# Fitting a nanobody to a helical surface of mixed character

How does a binder cover greasy side chains when charged and polar ones sit right beside them? Burying a hydrocarbon is usually rewarding, while taking water from a charge costs energy unless a partner replaces it. Our target, a lactose/cellobiose-specific IIA subunit of the phosphotransferase system from Lactobacillaceae, poses this problem on its helices.

The target sequence: MEGLEEICFEIISHSGQSKGLLMEAVTDSRAEHPDYSAIETMLKDARDELKVAQKAHLKVLSDFAQSGQGDAVNPLYIHAEDQMMSAEIFLDLLSELITTNKELQEIKQQL

The starting binder, a nanobody: QVQLVESGGGLVQPGRSLRLSCAASGYTSIPPDRAWYRQAPGKQRELVASILIIGSTYYADSVKGRFTISRDNGKNTVYLQMNSLKPEDTAVYYCNVIDYGYWGQGTQVTVSS

Modelled complex:
Amino acid sequence: MEGLEEICFEIISHSGQSKGLLMEAVTDSRAEHPDYSAIETMLKDARDELKVAQKAHLKVLSDFAQSGQGDAVNPLYIHAEDQMMSAEIFLDLLSELITTNKELQEIKQQL
Amino acid sequence: QVQLVESGGGLVQPGRSLRLSCAASGYTSIPPDRAWYRQAPGKQRELVASILIIGSTYYADSVKGRFTISRDNGKNTVYLQMNSLKPEDTAVYYCNVIDYGYWGQGTQVTVSS
Repeated sequence: MEGLEEICFEIISHSGQSKGLLMEAVTDSRAEHPDYSAIETMLKDARDELKVAQKAHLKVLSDFAQSGQGDAVNPLYIHAEDQMMSAEIFLDLLSELITTNKELQEIKQQL
Repeated sequence: QVQLVESGGGLVQPGRSLRLSCAASGYTSIPPDRAWYRQAPGKQRELVASILIIGSTYYADSVKGRFTISRDNGKNTVYLQMNSLKPEDTAVYYCNVIDYGYWGQGTQVTVSS
């Protein structure tokens, strides 16, 4: 498959950008005065970045199915899969953590 | 705290060389996938070079044969050796930890007679 290294870079890069936004959003949700509107924008942007990685990944899978080139182990592709999976987990877990932090801030304000 | 510190930029004449460094600190483990980007005034940030987990490298066509990316895992540092510099290479150069989307603050490279 031509361009596999380039597509793997796209998967890794967009997955990384998604994780970076999510980690920043978590940090911001613990700030003294969180800006939840900005945090929601970061969450949306992180989701959009992950969708780009997922689209590139689907293209690789489609090309493997058509060409039959999925027989060989490719360490770079395996790494790209791992990075995308980690971004999917970050999105799910860190979104829940941000929600918990918001509820904690509301409780603290009532004390 | 995660920090990326770029160094090695400056003003040089065409045909000369510079070596950029990007040291990463604050990580519990060293992220393997690194890149250099650059942004010239009025232009979009562009990928210059990358080095991925298995040591595979990529270079933009405009720098291929002149620039070399390398890393020293012992120092958690990535280098960009820039040879035969041209005025077109003038830009702010950013290092990037690809795996987590972290960016340095950038270092200016200016190539002028």

We number each chain sequentially, without an antibody numbering scheme. Every structure and outcome here is computed, so treat the effects on binding as plausible estimates that nobody has measured.

At the start, binder L47, S50, L52 and I98 surround target F9. Binder D33, in CDR1, hydrogen-bonds to target H79, and CDR3 reaches target K19 and M23. Each trial alters the best design so far, which we call the incumbent.

## 1. I53V+S56T

For the I53V+S56T variant, the predicted affinity improves. Both changes lie in CDR2. The shorter V53 keeps the contact with target H79 and adds target L76. Binder S56 only grazes target E5 and L76, whereas threonine, with its extra methyl group, settles against E5. A closer fit is plausible, though neither change can claim the credit alone. We carry both forward.

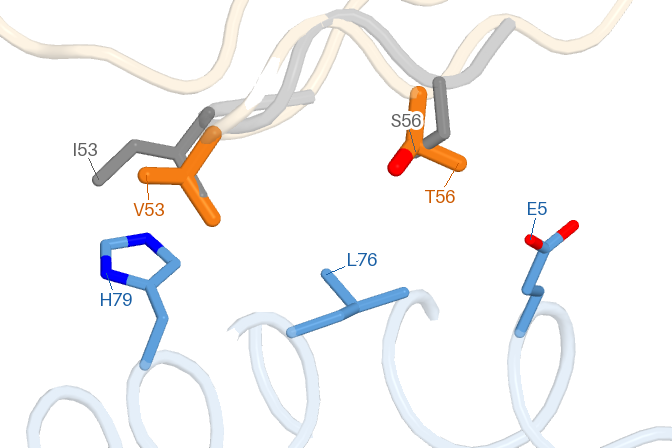
I53V+S56T beside target E5, L76 and H79, with old side chains gray, new ones orange and target residues blue, as in every close-up. Dashes in these pictures mark polar contacts in a single prediction; the text goes by what most predictions agree on, which may be fewer bonds.

## 2. T28S+S29L+Y100F

The binder with T28S+S29L+Y100F should bind far less avidly than the incumbent. The model cannot place it with confidence. Binder positions 28 and 29, in CDR1, have no steady target contact beforehand, while Y100, in CDR3, lies against target K19 and M23. With no reliable structure, we cannot tell which change is responsible.

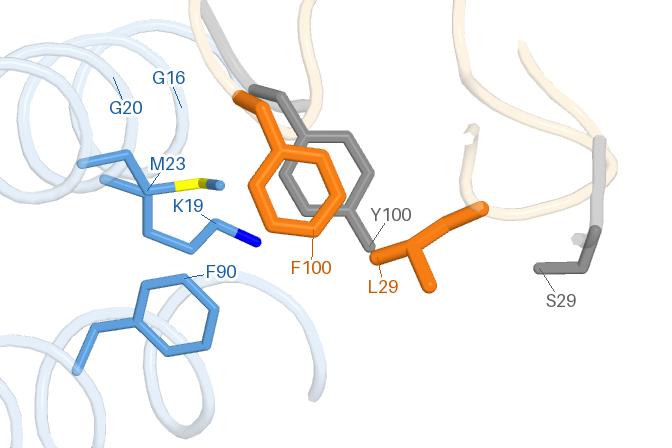
Y100F and S29L, shown with target G16, K19, G20, M23 and F90.

## 3. Y58L

Judged against the incumbent, the Y58L variant's predicted hold on the target is firmer. The CDR2 tyrosine makes no lasting contact, but leucine meets target E5, E6 and F9, and binder T56 now reaches target L76. A compact hydrocarbon probably suits the phenyl ring and the carbon stems of the glutamates. This single change earns the credit and joins the incumbent.

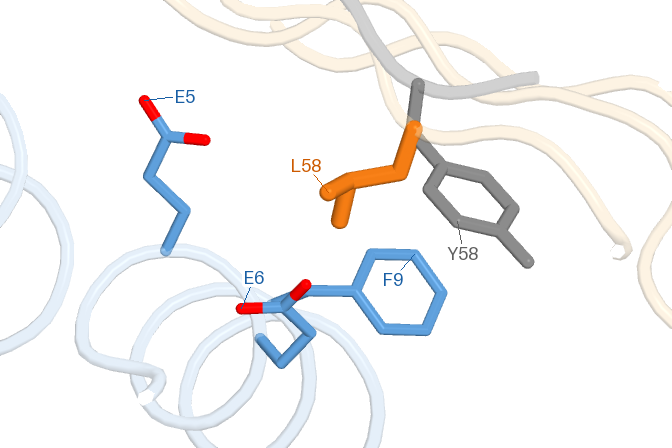
Y58L with target E5, E6 and F9.

## 4. D33E+L58E

For D33E+L58E, the computed call on binding is strongly unfavorable. No dependable pose emerges. Lengthening binder D33 may spoil its hydrogen bond to target H79 and its fit against I12. Glutamate at 58 also brings negative charge toward target E5 and E6. Either could be costly.

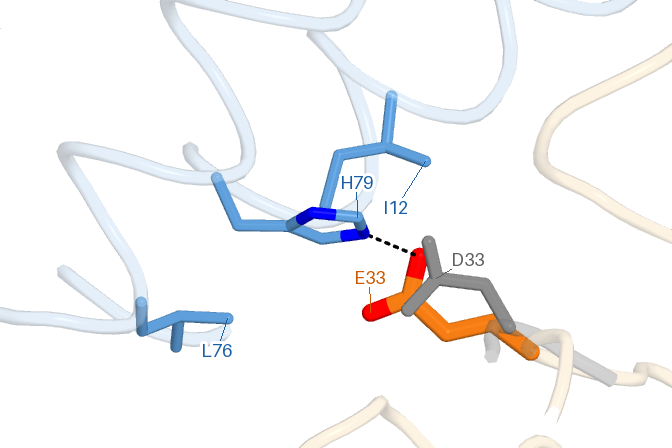
D33E with target I12, L76 and H79.

## 5. I98V+Y100F+G101N

With I98V+Y100F+G101N, the modelled affinity rises. All are in CDR3. V98 keeps isoleucine's contacts with target F9, I12 and S13. F100, lacking the hydroxyl, stays on target K19 and trades M23 for F90, a natural partner for an aromatic ring. Position 101 exchanges a backbone hydrogen bond with target G16 for contact with Q17.

The gain belongs to the set, which we carry forward. Evidently Y100F can be accommodated, despite trial 2.

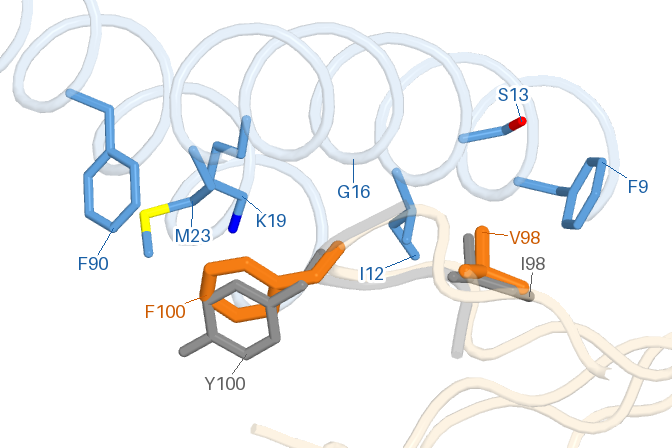
I98V and Y100F with target F9, I12, S13, G16, K19, M23 and F90.

## 6. I30G+P32Y+R34M

The I30G+P32Y+R34M binder is expected to bind about as avidly as the incumbent. None of the new CDR1 residues steadily touches the target, and proline's faint contact with target H79 disappears. Elsewhere, binder L52 and I54 gain H79 while V53 loses it, L52 leaves target L76, and D33 leaves target I12. These shifts may roughly cancel. The incumbent stays.

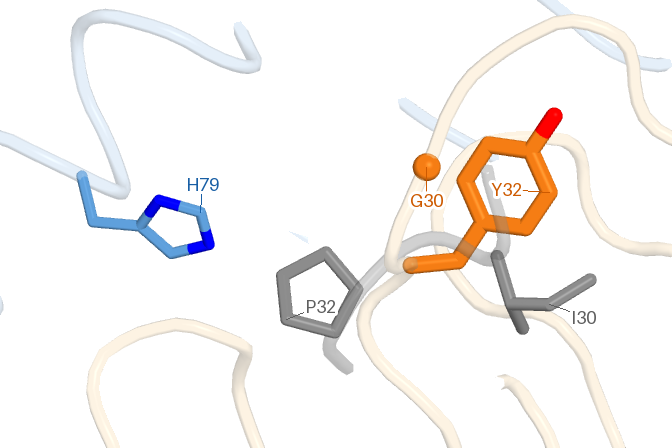
P32Y and I30G, shown with target H79.

## 7. D33L+L58D+F100N

Compared with the incumbent, D33L+L58D+F100N has a much looser predicted hold. Its placement is uncertain, so we reason from the old contacts. Leucine cannot make the side-chain hydrogen bond to target H79, aspartate at 58 would face target E5 and E6, and asparagine offers no ring to target K19 and F90. Any of these could contribute.

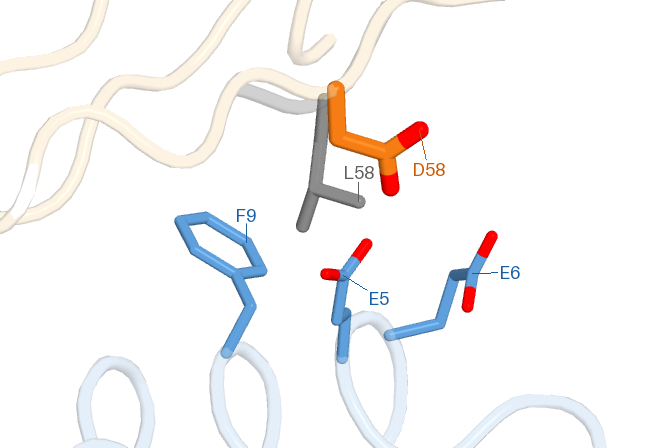
L58D near target E5, E6 and F9, with the variant superimposed on the incumbent's pose.

## 8. R34M+T56I

For R34M+T56I, the prediction is unfavorable. Binder position 34 stays clear of the target. I56 retains target L76 but gives up threonine's contact with E5. Binder D33 also loses target I12, L52 loses L76, and L58 loses E6. The interface appears to loosen in this combination, and we keep the incumbent.

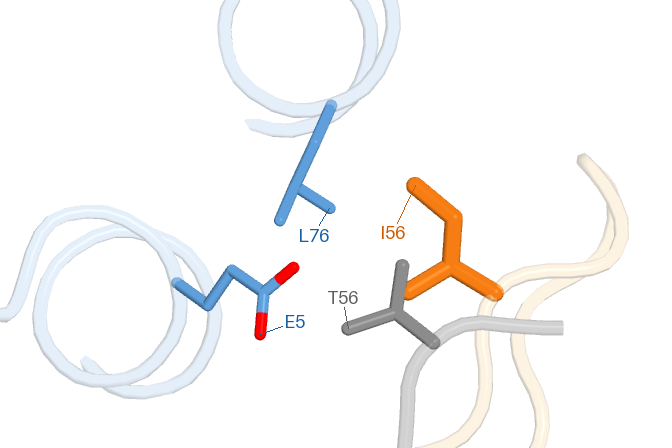
T56I with target E5 and L76.

## 9. D33L

For the D33L variant, the predicted affinity declines sharply. This change alone leaves the model unsure where the binder sits. Leucine is close to aspartate in shape and might seem a good neighbor for target I12, but it has no oxygen to offer target H79. We infer that the polar interaction helps to locate the binder.

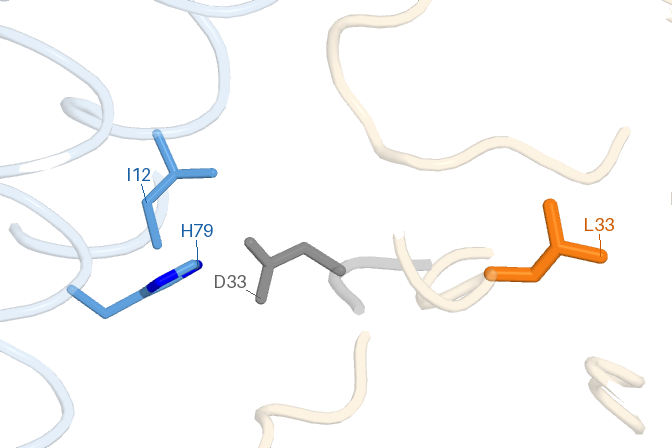
D33L near target I12 and H79, with the variant overlaid on the incumbent's pose.

## 10. T28S+L58R

With T28S+L58R, the binder should bind much less avidly than the incumbent. Position 28 remains out of contact. R58 forms a salt bridge with target E6 and still touches F9, but drops E5. Meanwhile, binder D33 loses target I12, L52 loses L76, and T56 loses E5. An exposed salt bridge competes with water, and here it probably cannot repay the lost packing.

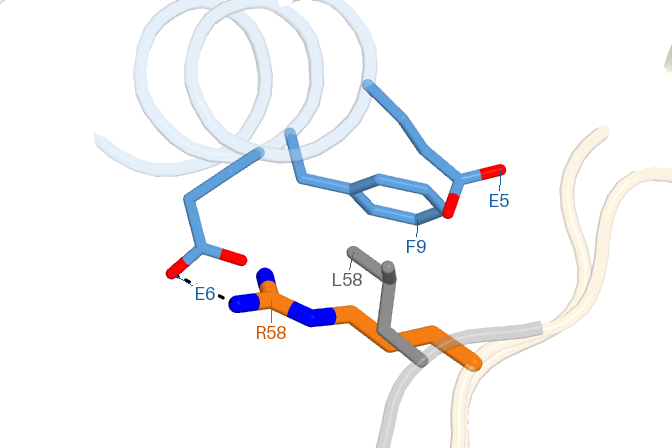
L58R with target E5, E6 and F9.

## 11. D33L+V53L+V98L

Set against the incumbent, the D33L+V53L+V98L variant's computed hold is far looser. We get no trustworthy complex. The leucines enlarge binder V53, next to target H79, and V98, next to target F9, I12 and S13. But D33L does this much damage by itself, so we learn little about its companions.

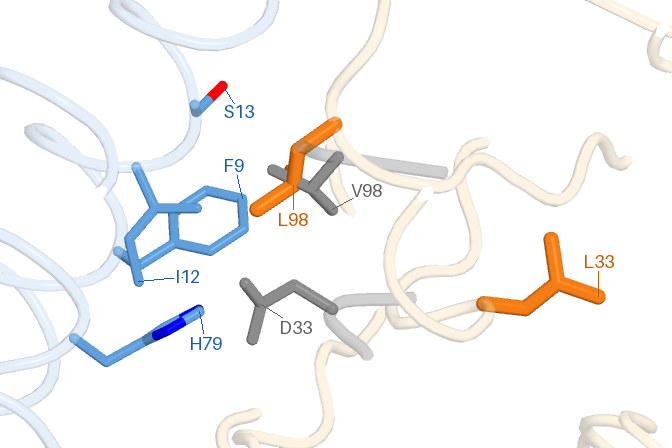
V98L and D33L near target F9, I12, S13 and H79, with the variant placed on the incumbent's pose.

## 12. S50M+L52F+N101D

The modelled verdict on S50M+L52F+N101D is strongly unfavorable. M50 still meets target F9, and D101 still meets Q17. F52 adds target C8 and I12 to leucine's F9 and L76. However, binder V98 comes away from F9 and T56 from L76. The bulkier CDR2 residues may crowd out their neighbors, and the new charge at 101 may carry its own cost.

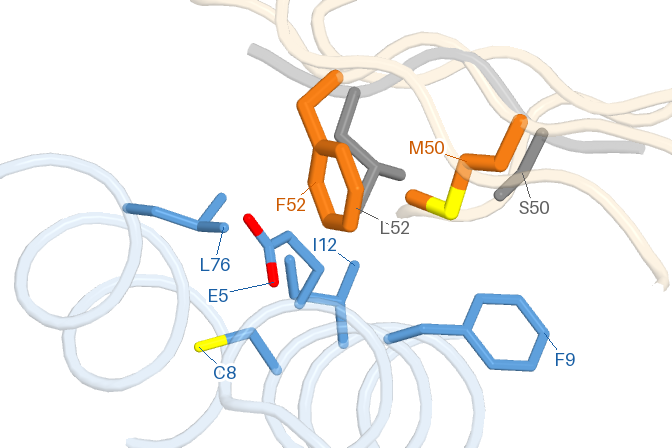
L52F and S50M with target E5, C8, F9, I12 and L76.

## 13. L52N+F100A

For L52N+F100A, the expected affinity falls steeply. The binder's position becomes unreliable. Asparagine puts a polar amide where leucine covers target F9 and L76, and alanine removes the ring lying against target K19 and F90. Both plausibly sacrifice hydrophobic burial, in shares we cannot separate.

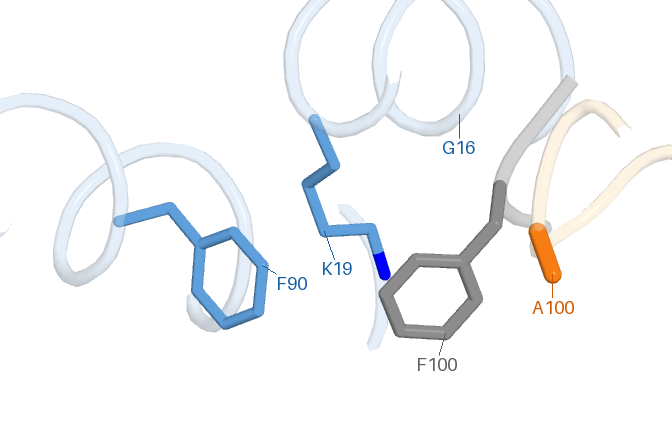
F100A with target G16, K19 and F90.

## 14. D33S+L52I+V98I

The binder carrying D33S+L52I+V98I should bind far less avidly than the incumbent. I98 touches the same target residues as valine, and I52 adds target I12 and H79 to F9 and L76. S33, however, only brushes H79, without the hydrogen bond or the I12 contact. Given trial 9, losing aspartate is the leading suspect, although this variant does not isolate it.

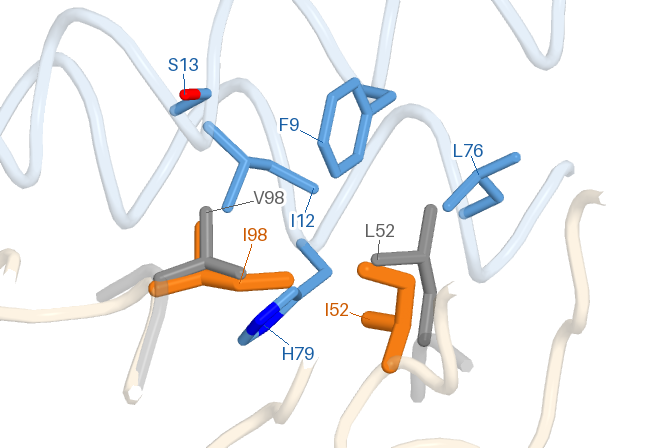
V98I and L52I with target F9, I12, S13, L76 and H79.

## 15. T56A+L58H

Relative to the incumbent, the predicted grip of T56A+L58H is much looser. Alanine no longer reaches target E5 or L76. Histidine just skims target E6, where leucine rests against E5, E6 and F9. This end of CDR2 largely lets go, which likely explains the decline.

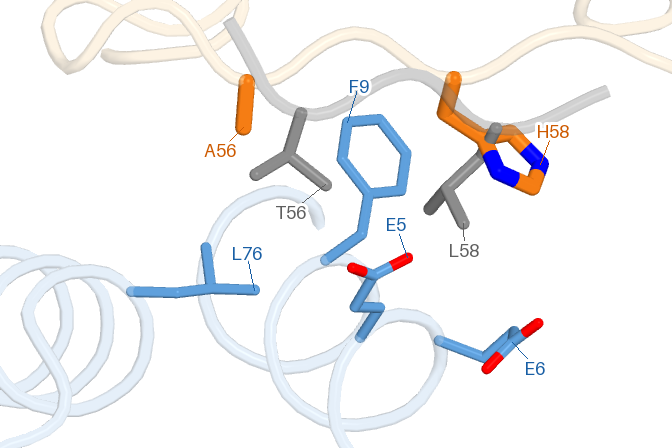
L58H and T56A with target E5, E6, F9 and L76.

## 16. L52V+L58N

For L52V+L58N, the computed effect on binding is heavily unfavorable. V52 keeps target F9 and swaps L76 for H79, while N58 retains only F9. Binder T56 gains F9, but L47 and S50 both lose it, and D33 loses target I12. The smaller and more polar replacements seem to unsettle the cluster around the phenyl ring.

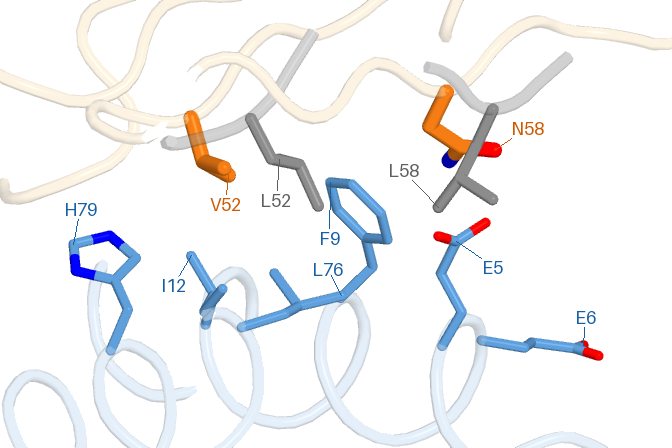
L52V and L58N with target E5, E6, F9, I12, L76 and H79.

## 17. P32Y+R34M+T56I

For the P32Y+R34M+T56I variant, the predicted affinity improves. Neither Y32 nor M34 holds a steady target contact. I56 leaves target E5 and lies against P75 and L76, a good match for a hydrocarbon. Binder L52 and I54 gain target H79, while L52 releases F9 and L76 and D33 releases I12.

This is trial 8 plus P32Y, so the tyrosine turns a predicted loss into a gain in this background. It presumably acts indirectly, since the same shift toward H79 accompanies it in trial 6. We keep all of these changes.

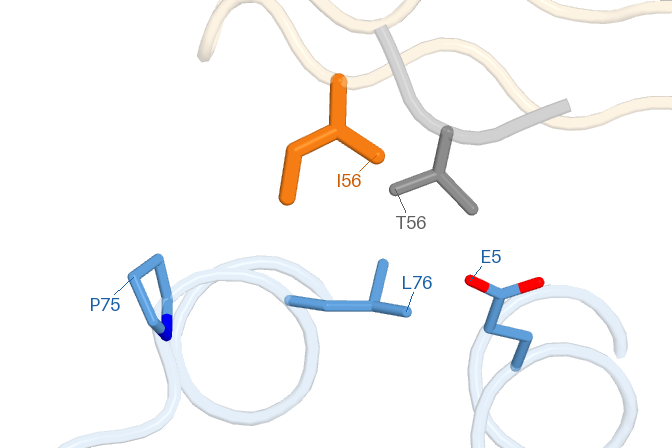
T56I with target E5, P75 and L76.

## What this target wants from a binder

The design from trial 17 is the best overall, with a confidently modelled interface and far better predicted binding than the start. It carries P32Y+R34M+I53V+S56I+Y58L+I98V+Y100F+G101N.

The final sequence: QVQLVESGGGLVQPGRSLRLSCAASGYTSIPYDMAWYRQAPGKQRELVASILVIGITLYADSVKGRFTISRDNGKNTVYLQMNSLKPEDTAVYYCNVVDFNYWGQGTQVTVSS

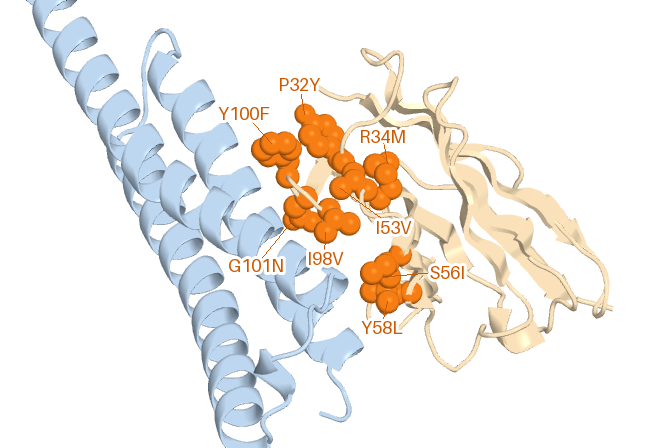
The whole final complex, with the target pale blue, the binder pale orange and side chains that differ from the start as orange spheres.

The predictions favor a precise polar contact amid well-fitted hydrophobic ones. Keep binder D33 for its hydrogen bond to target H79. Every variant replacing it fares far worse, and D33L does so alone.

Around target F9, they favor binder L47, S50, L58 and V98. Leucine at 58 has the clearest support: it beats tyrosine directly, and variants with charged or polar residues there all score poorly, though each carries other changes. Along target P75, L76 and H79, the favored side chains are aliphatic: binder L52, I54 and I56, the last in company with Y32. In CDR3, an aromatic ring at 100 covers target K19, M23 and F90, and neutral N101 meets Q17.

The predictions discourage combinations that add bulk at binder 50 and 52, replace L52, or remove the ring at 100. They also warn against trusting a new salt bridge or an extra contact without checking what the neighboring residues lose.